The target was a plasmid stabilization system protein from an unclassified Pantoea, or possibly one domain of it.

Target sequence: MHKISRQALKDINLLYNRFLSQFCPDQARKILKEIEECIDLISCFPETGKDCCHLMKGLRQYSYRGCVFYYRLHKKHVYIIRMLDGESEHNLSGKSEQ

Starting nanobody, numbered sequentially along the chain: QVQLVQSGGGLVQAGGSLRLSCAASVRDFEIYAMGWYRQAPGKQRELVADITSGGRTNYADSGKGRFTISRDNAKNTVYLQMNRLKPEDTAVYYCHAEHVLPSLPPAWGQGTQVTVSS

The two are predicted to dock like this:
């Protein structure tokens, strides 16, 4: 069982719009379906992600196709907190070429 | 449950303009792609225009250059501005909402009659 945070949905939406600028619509849609399947995988096998307790207690991460899912496992519930691509992750870390 | 409530249709003379509105009852409107479809008597429902959550627009040939789709995320509303209307534009117009997650079904508005007299 899983829930997707409002911010994670916005993250997915931002990535989808980026896919639309990089790929044809059919391919962007297919990638989006794969992302949704990845969320299902995480929900079924929550221990597959890497422990990130240094950032937040109970936080885990899982990478797929240059995207990083951040989620919490609380008892048997999976909460998808964020889904960041490599460029968004770099921006959040404060990395800047400028 | 997404509920879409349409307004703005009616009777107009050829060459006139109408603006259709569709208000969505959702918390996260910004993650929906929105669109307008129409169905004329005896014809299949066809796309008129759509707008992605990121603001990209797409128009069917029948309305290209005359119709403009736009969205106001603060009001949870999508609009279709229809200019230089022709009798061929007479149809029931339907608002359409599609969640970013592909597994979720789309939602449809109740339909708004647009009638263009010659």
């Amino acid at each position: 069982m899983h829930k997707i945070s409002r911010q994670a949905l916005k993250d997915i939406n931002l990535l989808y719009n980026r896919f639309l600028s990089q790929f044809c619509p059919d391919q962007a849609r297919k990638i989006l379906k794969e992302i949704e399947e990845c969320i299902d995988l995480i929900s079924c096998f929550p221990e597959t992600g890497k422990d990130c307790c240094h950032l937040m207690k109970g936080l885990r991460q899982y990478s797929y196709r240059g995207c990083v899912f951040y989620y919490r496992l609380h008892k048997k519930h999976v909460y998808i907190i964020r889904m960041l691509d490599g460029e968004s992750e770099h921006n959040l870390s404060g990395k800047s070429e400028q | 449950q997404v509920q879409l409530v349409q307004s703005g249709g009616g009777l107009v003379q050829a060459g006139g303009s109408l603006r259709l509105s569709c208000a969505a009852s959702v918390r996260d409107f910004e993650i929906y792609a929105m669109g307008w479809y129409r169905q004329a008597p005896g014809k299949q429902r066809e796309l008129v225009a759509d707008i992605t959550s990121g603001g990209r627009t797409n128009y069917a040939d029948s309305g290209k250059g005359r119709f403009t789709i736009s969205r106001d995320n603060a009001k949870n509303t999508v609009y279709l501005q229809m200019n230089r209307l022709k009798p061929e534009d007479t149809a029931v117009y339907y608002c359409h909402a599609e969640h970013v997650l592909p597994s979720l079904p789309p939602a449809w508005g109740q339909g708004t009659q647009v009638t263009v007299s010659s």

All structures and binding effects were computed from modelled interfaces, and none was measured.

The first trial put glycine in place of Asp28 in the binder's CDR1 and valine in place of Ser103 in CDR3. Predicted binding was greatly reduced, and no reliable complex was modelled. Asp28 had formed a salt bridge with target Arg6, while Ser103 had hydrogen-bonded to target Glu36, with one bond involving backbone. Glycine has no charge and valine no hydroxyl, so either loss could have mattered.

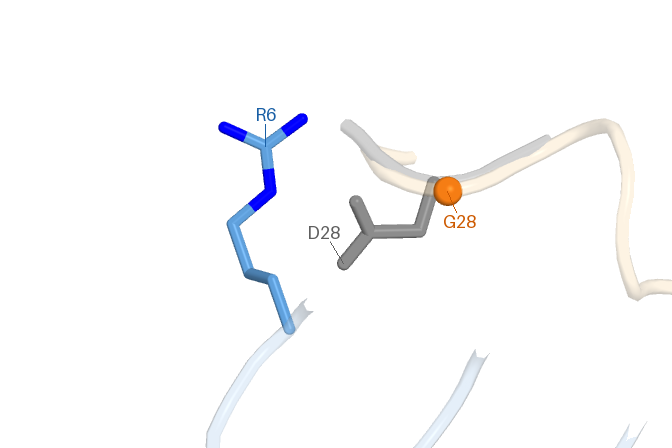
Glycine in place of binder Asp28, with target Arg6; in close-ups the old side chain is gray, the new one orange and target residues blue. Each close-up shows one of several predicted models, with close polar atoms joined by dashes; the text counts only contacts that most of the models share.

Phenylalanine in place of Ser53 in CDR2, together with lysine in place of Glu98 in CDR3, scored far below the starting design and gave no dependable pose. Ser53 had hydrogen-bonded to target Asn13 and Asn17, which a phenyl ring cannot do. Glu98 had paired with target Arg29, so the lysine probably turned an attraction into a repulsion.

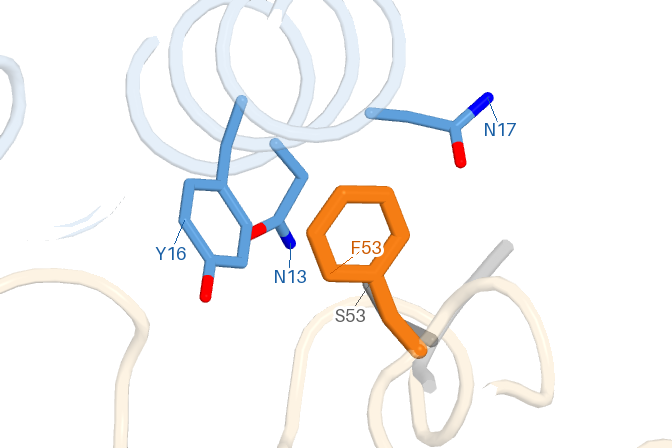
Phenylalanine in place of binder Ser53, with target Asn13, Tyr16 and Asn17.

Trial 3 combined glutamate in place of Arg56 in CDR2 with tryptophan in place of Pro102 in CDR3. It came out far behind in the prediction, its placement uncertain. Arg56 had rested against target Leu20 and Ser21 and hydrogen-bonded to the Leu20 backbone; Pro102 had lain against target Leu32 and Lys33. Glutamate cannot donate that bond, and tryptophan adds bulk while giving up proline's restraint on the loop.

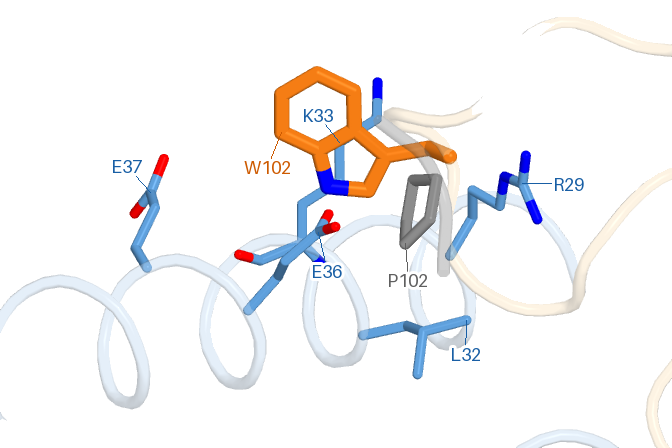
Tryptophan in place of binder Pro102, with target Leu32, Lys33 and Glu36.

With glutamine in place of Asp28 and isoleucine in place of Val100 in CDR3, predicted affinity increased. Gln28 exchanged the salt bridge for a hydrogen bond to the backbone of target Arg6 and also reached Leu9. Ile100, still branched at the beta carbon but one carbon larger, kept valine's contacts with target Asn13, Tyr16 and Leu32, though not Ile12. Elsewhere, binder Glu30 lost a backbone hydrogen bond to target Asn13, and binder Ile31 lost touch with target Lys10. The contacts did not clearly explain the gain. Both changes were carried forward in the new running best.

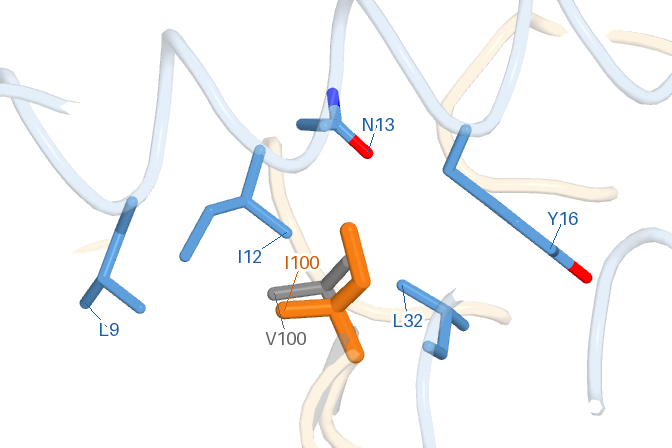
Isoleucine in place of binder Val100, with target Ile12, Asn13, Tyr16 and Leu32.

Trial 5 introduced aspartate in place of Gln28 and leucine in place of His99 in CDR3. The variant scored far below the running best and could not be placed with confidence. Gln28 had contacted target Arg6 and Leu9, whereas His99 only grazed Leu9. Since the starting design had accommodated aspartate, the leucine may have disturbed the loop, but this pair could not establish that.

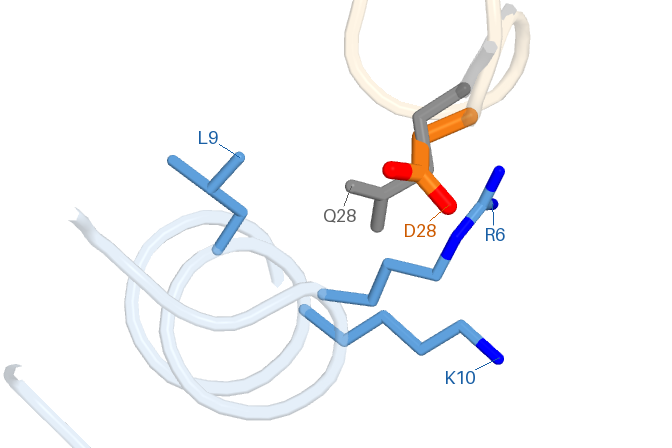
Aspartate in place of binder Gln28, with target Arg6, Leu9 and Lys10.

Asparagine in place of Ser53 and aspartate in place of Ser103 sharply reduced predicted binding, leaving no trustworthy pose. Both serines had made hydrogen bonds, the first to target Asn13 and Asn17 and the second to target Glu36. Asparagine can also form such bonds, but with a different reach and geometry. Aspartate would have set a negative charge beside that of Glu36.

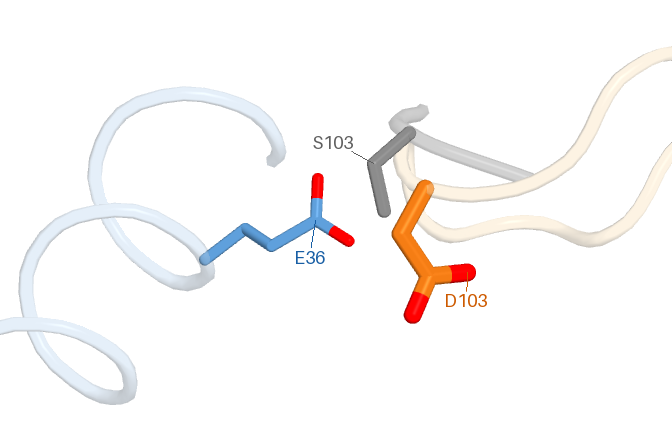
Aspartate in place of binder Ser103, with target Glu36.

In trial 7, leucine in place of both Ile100 and Pro102 caused a large decrease in predicted affinity, and the model settled on no reliable arrangement. Ile100 had fitted against target Asn13, Tyr16 and Leu32, with Pro102 also touching Leu32. The new side chains were still nonpolar, suggesting that this part of CDR3 needed a particular shape as well as hydrophobicity.

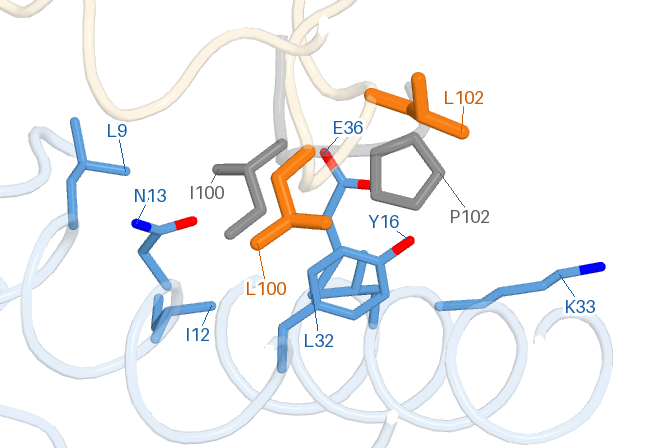
Leucine in place of binder Ile100 and Pro102, with target Asn13, Tyr16, Leu32 and Lys33.

Trial 8 placed phenylalanine in place of Ile31 in CDR1 and threonine in place of Ser53, and came out ahead in the prediction. Where Ile31 had touched target Leu9 and Asn13, the ring also covered Arg6 and Lys10, whose long carbon stems can support an aromatic face. Thr53 retained a hydroxyl and the hydrogen bonds to target Asn13 and Asn17. Binder Glu30 gained a salt bridge with target Arg6, Leu101 reached target Ile4, and Pro102 regained target Lys33, while Gln28 largely withdrew from Arg6 and Leu9. Broader packing was a plausible cause, although neither change was tested alone. Both entered the running best.

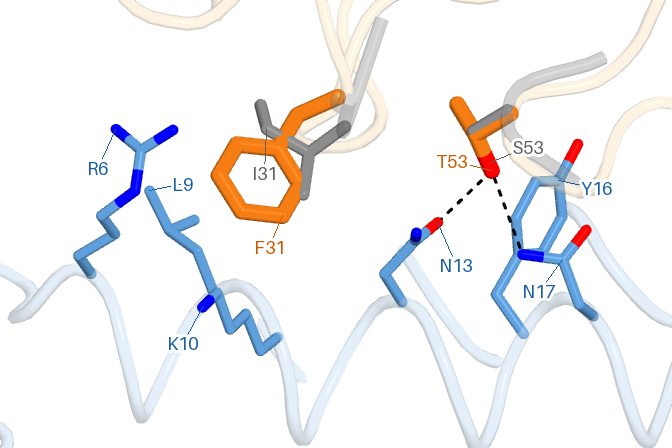
Phenylalanine in place of binder Ile31 and threonine in place of Ser53, with target Arg6, Leu9, Lys10, Asn13 and Asn17.

Predicted binding fell steeply with lysine in place of Arg56 and aspartate in place of His99, and no convincing complex emerged. In the running best, Arg56 merely brushed target Ser21, and His99 brushed target Leu9 and Arg29. Such marginal contacts did not account for so large a loss.

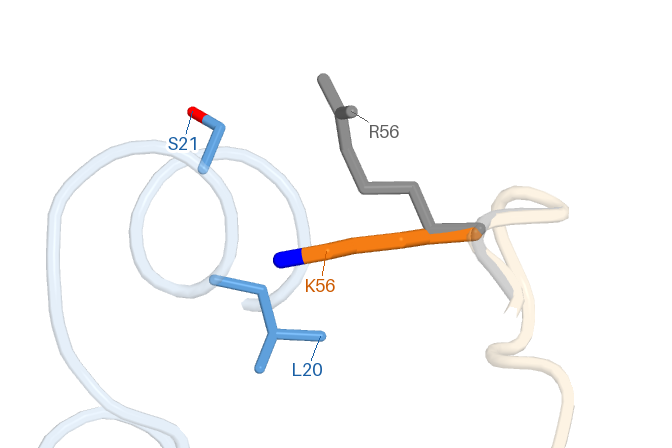
Lysine in place of binder Arg56, with target Leu20 and Ser21.

Trial 10 paired leucine in place of Thr52 in CDR2 with arginine in place of Ile100. It scored far below the running best, without a secure pose. Thr52 had leaned on target Leu20, and Ile100 now lay against target Ile12, Asn13, Tyr16 and Leu32. A long, charged arginine was probably ill suited to that mostly nonpolar patch, and leucine may have crowded Leu20.

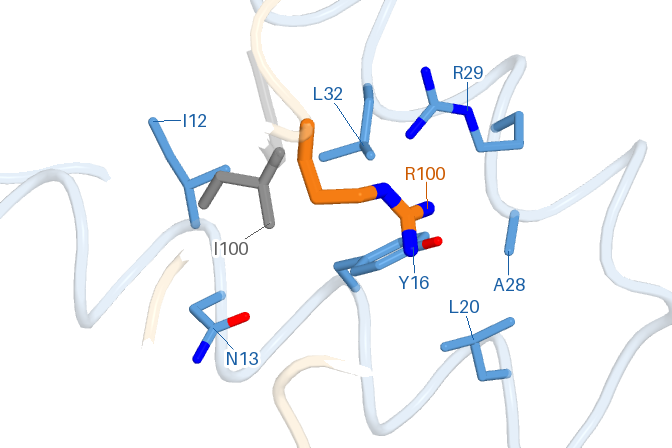
Arginine in place of binder Ile100, with target Ile12, Asn13, Tyr16 and Leu32.

Proline in place of Arg27 in CDR1 and phenylalanine in place of Leu101 in CDR3 reduced predicted binding. Arg27 had scarcely reached target Arg6, and proline made no consistent target contact. Phe101 kept leucine's contacts with target Ile4 and Leu9 and added Ile12 and Glu36, but binder Ile100 lost its own contact with Ile12. The ring may have displaced its neighbour, or proline may have strained CDR1; in either case, wider contact at one position did not make a better design.

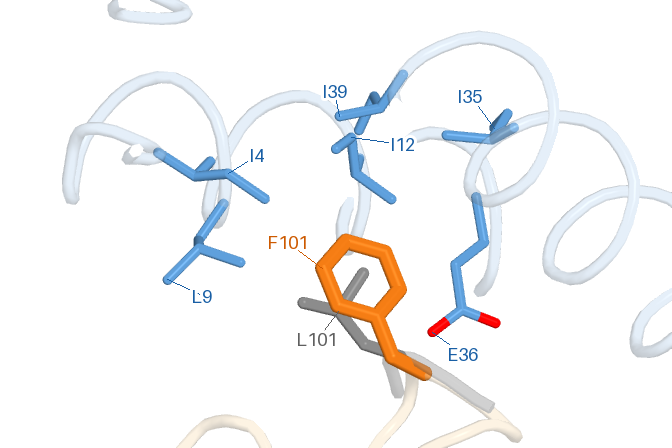
Phenylalanine in place of binder Leu101, with target Ile4, Leu9, Ile12 and Glu36.

Trial 12 used isoleucine in place of Thr53 and leucine in place of Gly54, both in CDR2. The pair came out far behind in the prediction and yielded no reliable pose. Isoleucine keeps threonine's branching but lacks a hydroxyl to bond with target Asn13 and Asn17. Gly54 had made a backbone hydrogen bond with target Asn17, possibly using a conformation less accessible to residues with side chains.

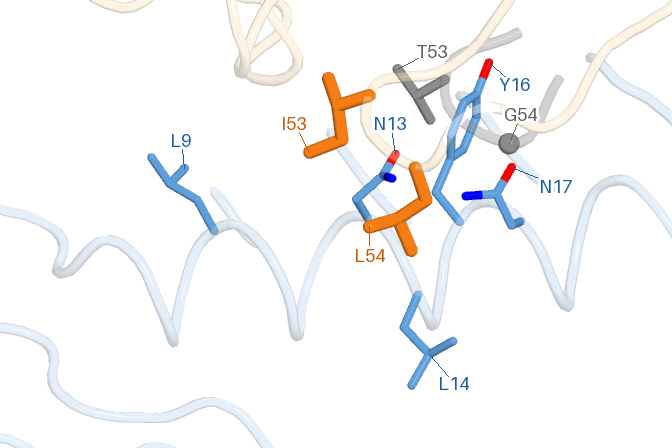
Isoleucine in place of binder Thr53 and leucine in place of Gly54, with target Asn13, Leu14 and Asn17.

With glutamine in place of Gly54 and tyrosine in place of Pro102, predicted affinity decreased greatly and the binding position was left uncertain. Gly54 had bonded to target Asn17, and Pro102 had nestled against target Leu32, Lys33 and Glu36. Both changes enlarged compact residues with unusual backbone preferences, so either loop might have lost its fit.

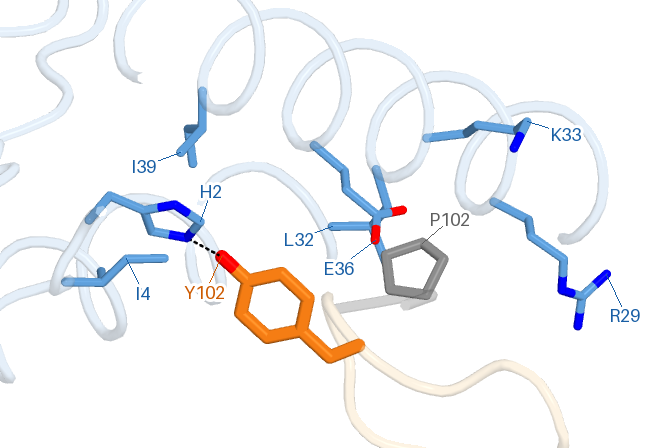
Tyrosine in place of binder Pro102, with target Leu32, Lys33 and Glu36.

Trial 14 introduced tyrosine in place of Phe31 and arginine in place of Leu101, and scored far below the running best. The binder adopted a different pose, in which neither new residue held a steady target contact. Phe31 had covered target Arg6, Leu9, Lys10 and Asn13, and Leu101 had met target Ile4 and Leu9. A charge against those two nonpolar residues seemed the likelier problem, though tyrosine's added hydroxyl could not be excluded.

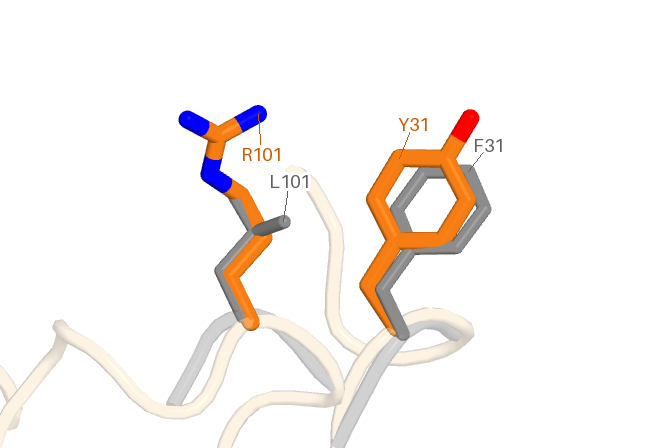
Tyrosine in place of binder Phe31 and arginine in place of Leu101, with no target residue close enough to be drawn.

Serine in place of Gln28 and leucine in place of Ile100 greatly reduced predicted binding, with no dependable complex. Gln28 had only skimmed target Arg6 and Leu9, whereas Ile100 was engaged with target Ile12, Asn13, Tyr16 and Leu32. As in trial 7, moving the branch point at position 100 accompanied a large loss, hinting that this site preferred beta branching.

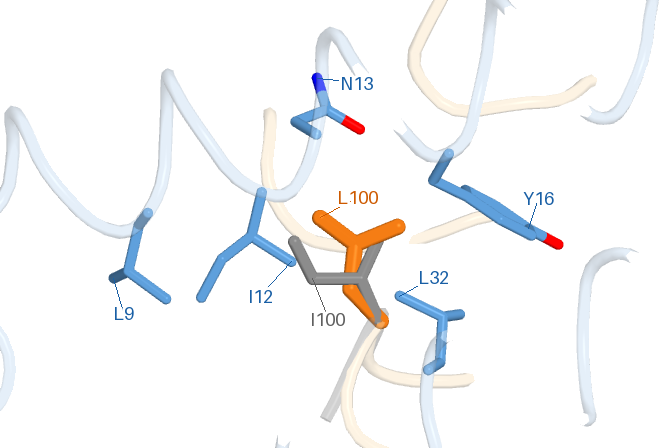
Leucine in place of binder Ile100, with target Ile12, Asn13, Tyr16 and Leu32.

Trial 16 combined tyrosine in place of Thr52 with glutamine in place of Ile100. It finished far behind in the prediction and could not be positioned reliably. Tyrosine was much larger than the threonine that had touched target Leu20. Glutamine offered a flexible, polar side chain where isoleucine had packed against target Ile12, Tyr16 and Leu32, and nearby Asn13 may not have compensated.

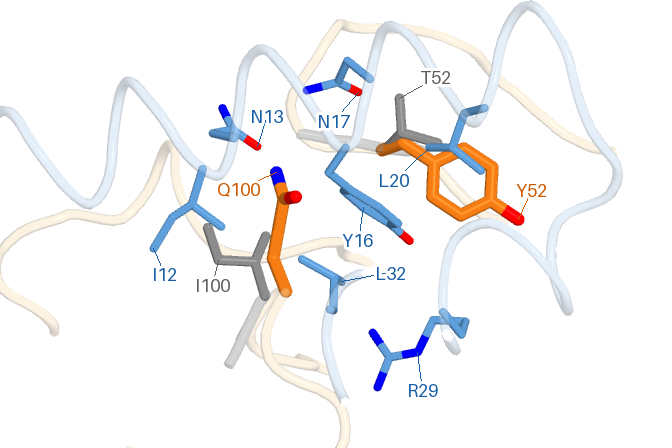
Glutamine in place of binder Ile100 and tyrosine in place of Thr52, with target Ile12, Tyr16, Leu20 and Leu32.

Predicted affinity dropped sharply with phenylalanine in place of Pro102 and tyrosine in place of Ser103, and no credible pose was found. The original residues had sat against target Leu32, Lys33 and Glu36, with serine hydrogen-bonded to the glutamate. Two aromatic rings may have been too bulky here, and tyrosine carries its hydroxyl much farther from the backbone than serine does.

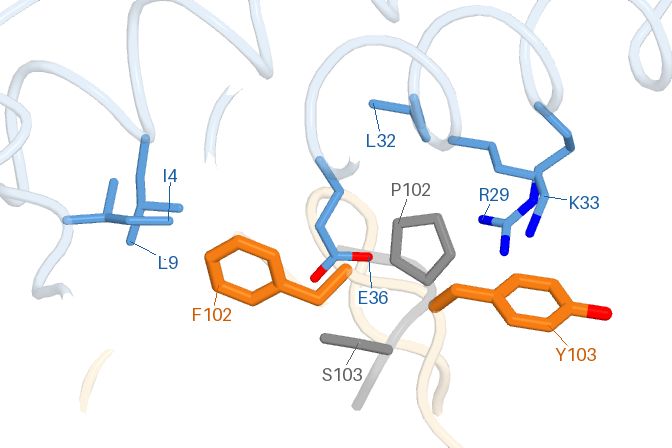
Phenylalanine in place of binder Pro102 and tyrosine in place of Ser103, with target Leu32, Lys33 and Glu36.

In trial 18, isoleucine in place of Phe31 and phenylalanine in place of Ile100 scored far below the running best, again without a reliable pose. The reversion removed the ring spanning target Arg6, Leu9, Lys10 and Asn13, but earlier designs had docked with Ile31. Suspicion therefore fell more on Phe100, which may have been too large for the space between target Ile12, Tyr16 and Leu32.

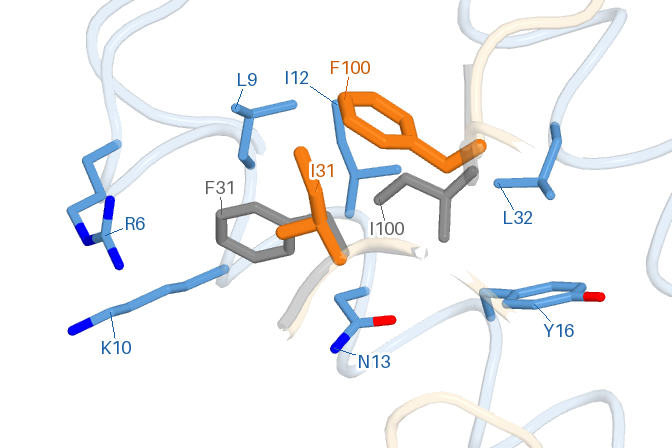
Phenylalanine in place of binder Ile100 and isoleucine in place of Phe31, with target Arg6, Leu9, Ile12, Tyr16 and Leu32.

Methionine in place of Thr53 and leucine in place of Gly54 greatly reduced predicted binding. Met53 rested against target Asn13 and Tyr16, and Leu54 against target Leu14 and Asn17, but the hydrogen bonds from both positions were gone. Nonpolar packing apparently made a poor substitute for bonding to the two asparagine amides.

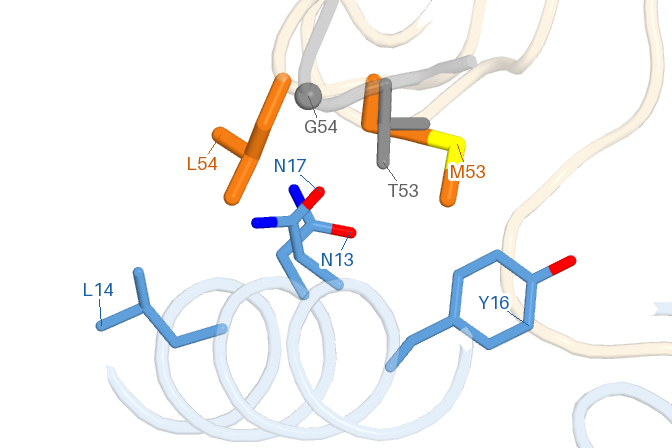
Methionine in place of binder Thr53 and leucine in place of Gly54, with target Asn13, Leu14, Tyr16 and Asn17.

The best design overall was that of trial 8, which carried Gln28, Phe31, Thr53 and Ile100. It came out ahead of the starting nanobody in the prediction, and its interface was modelled with confidence.

Final sequence: QVQLVQSGGGLVQAGGSLRLSCAASVRQFEFYAMGWYRQAPGKQRELVADITTGGRTNYADSGKGRFTISRDNAKNTVYLQMNRLKPEDTAVYYCHAEHILPSLPPAWGQGTQVTVSS

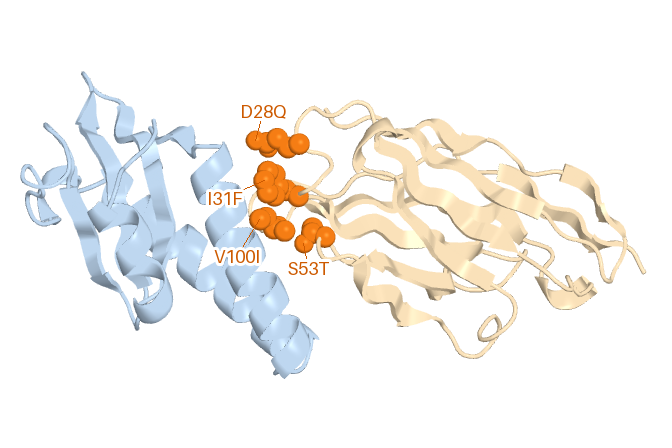
The final complex, with the target pale blue, the binder pale orange and side chains differing from the start as orange spheres.

Because changes always came in pairs, the preferences at single positions remained inferences. On this largely helical surface, the predictions favored closely fitted nonpolar side chains: a beta-branched isoleucine or valine at binder position 100 against target Ile12, Asn13, Tyr16 and Leu32; leucine at 101 against target Ile4 and Leu9; proline at 102 against target Leu32, Lys33 and Glu36; and phenylalanine at 31 across target Arg6, Leu9, Lys10 and Asn13.

Around these, they favored small residues and complementary charges. In CDR2, Thr52 met target Leu20, threonine or serine at 53 bonded to target Asn13 and Asn17, and Gly54 made a backbone bond with Asn17. Binder Ser103 bonded to target Glu36, while binder Glu30 and Glu98 paired with target Arg6 and Arg29, respectively.

The predictions argued against bulky replacements at binder positions 52 to 54, 102 and 103, against leucine, aromatic or polar residues at 100, against charge at 101, and against placing like charges opposite target Arg29 or Glu36. They favored modest changes that preserved loop shape and the hydrogen bonds of CDR2 and Ser103.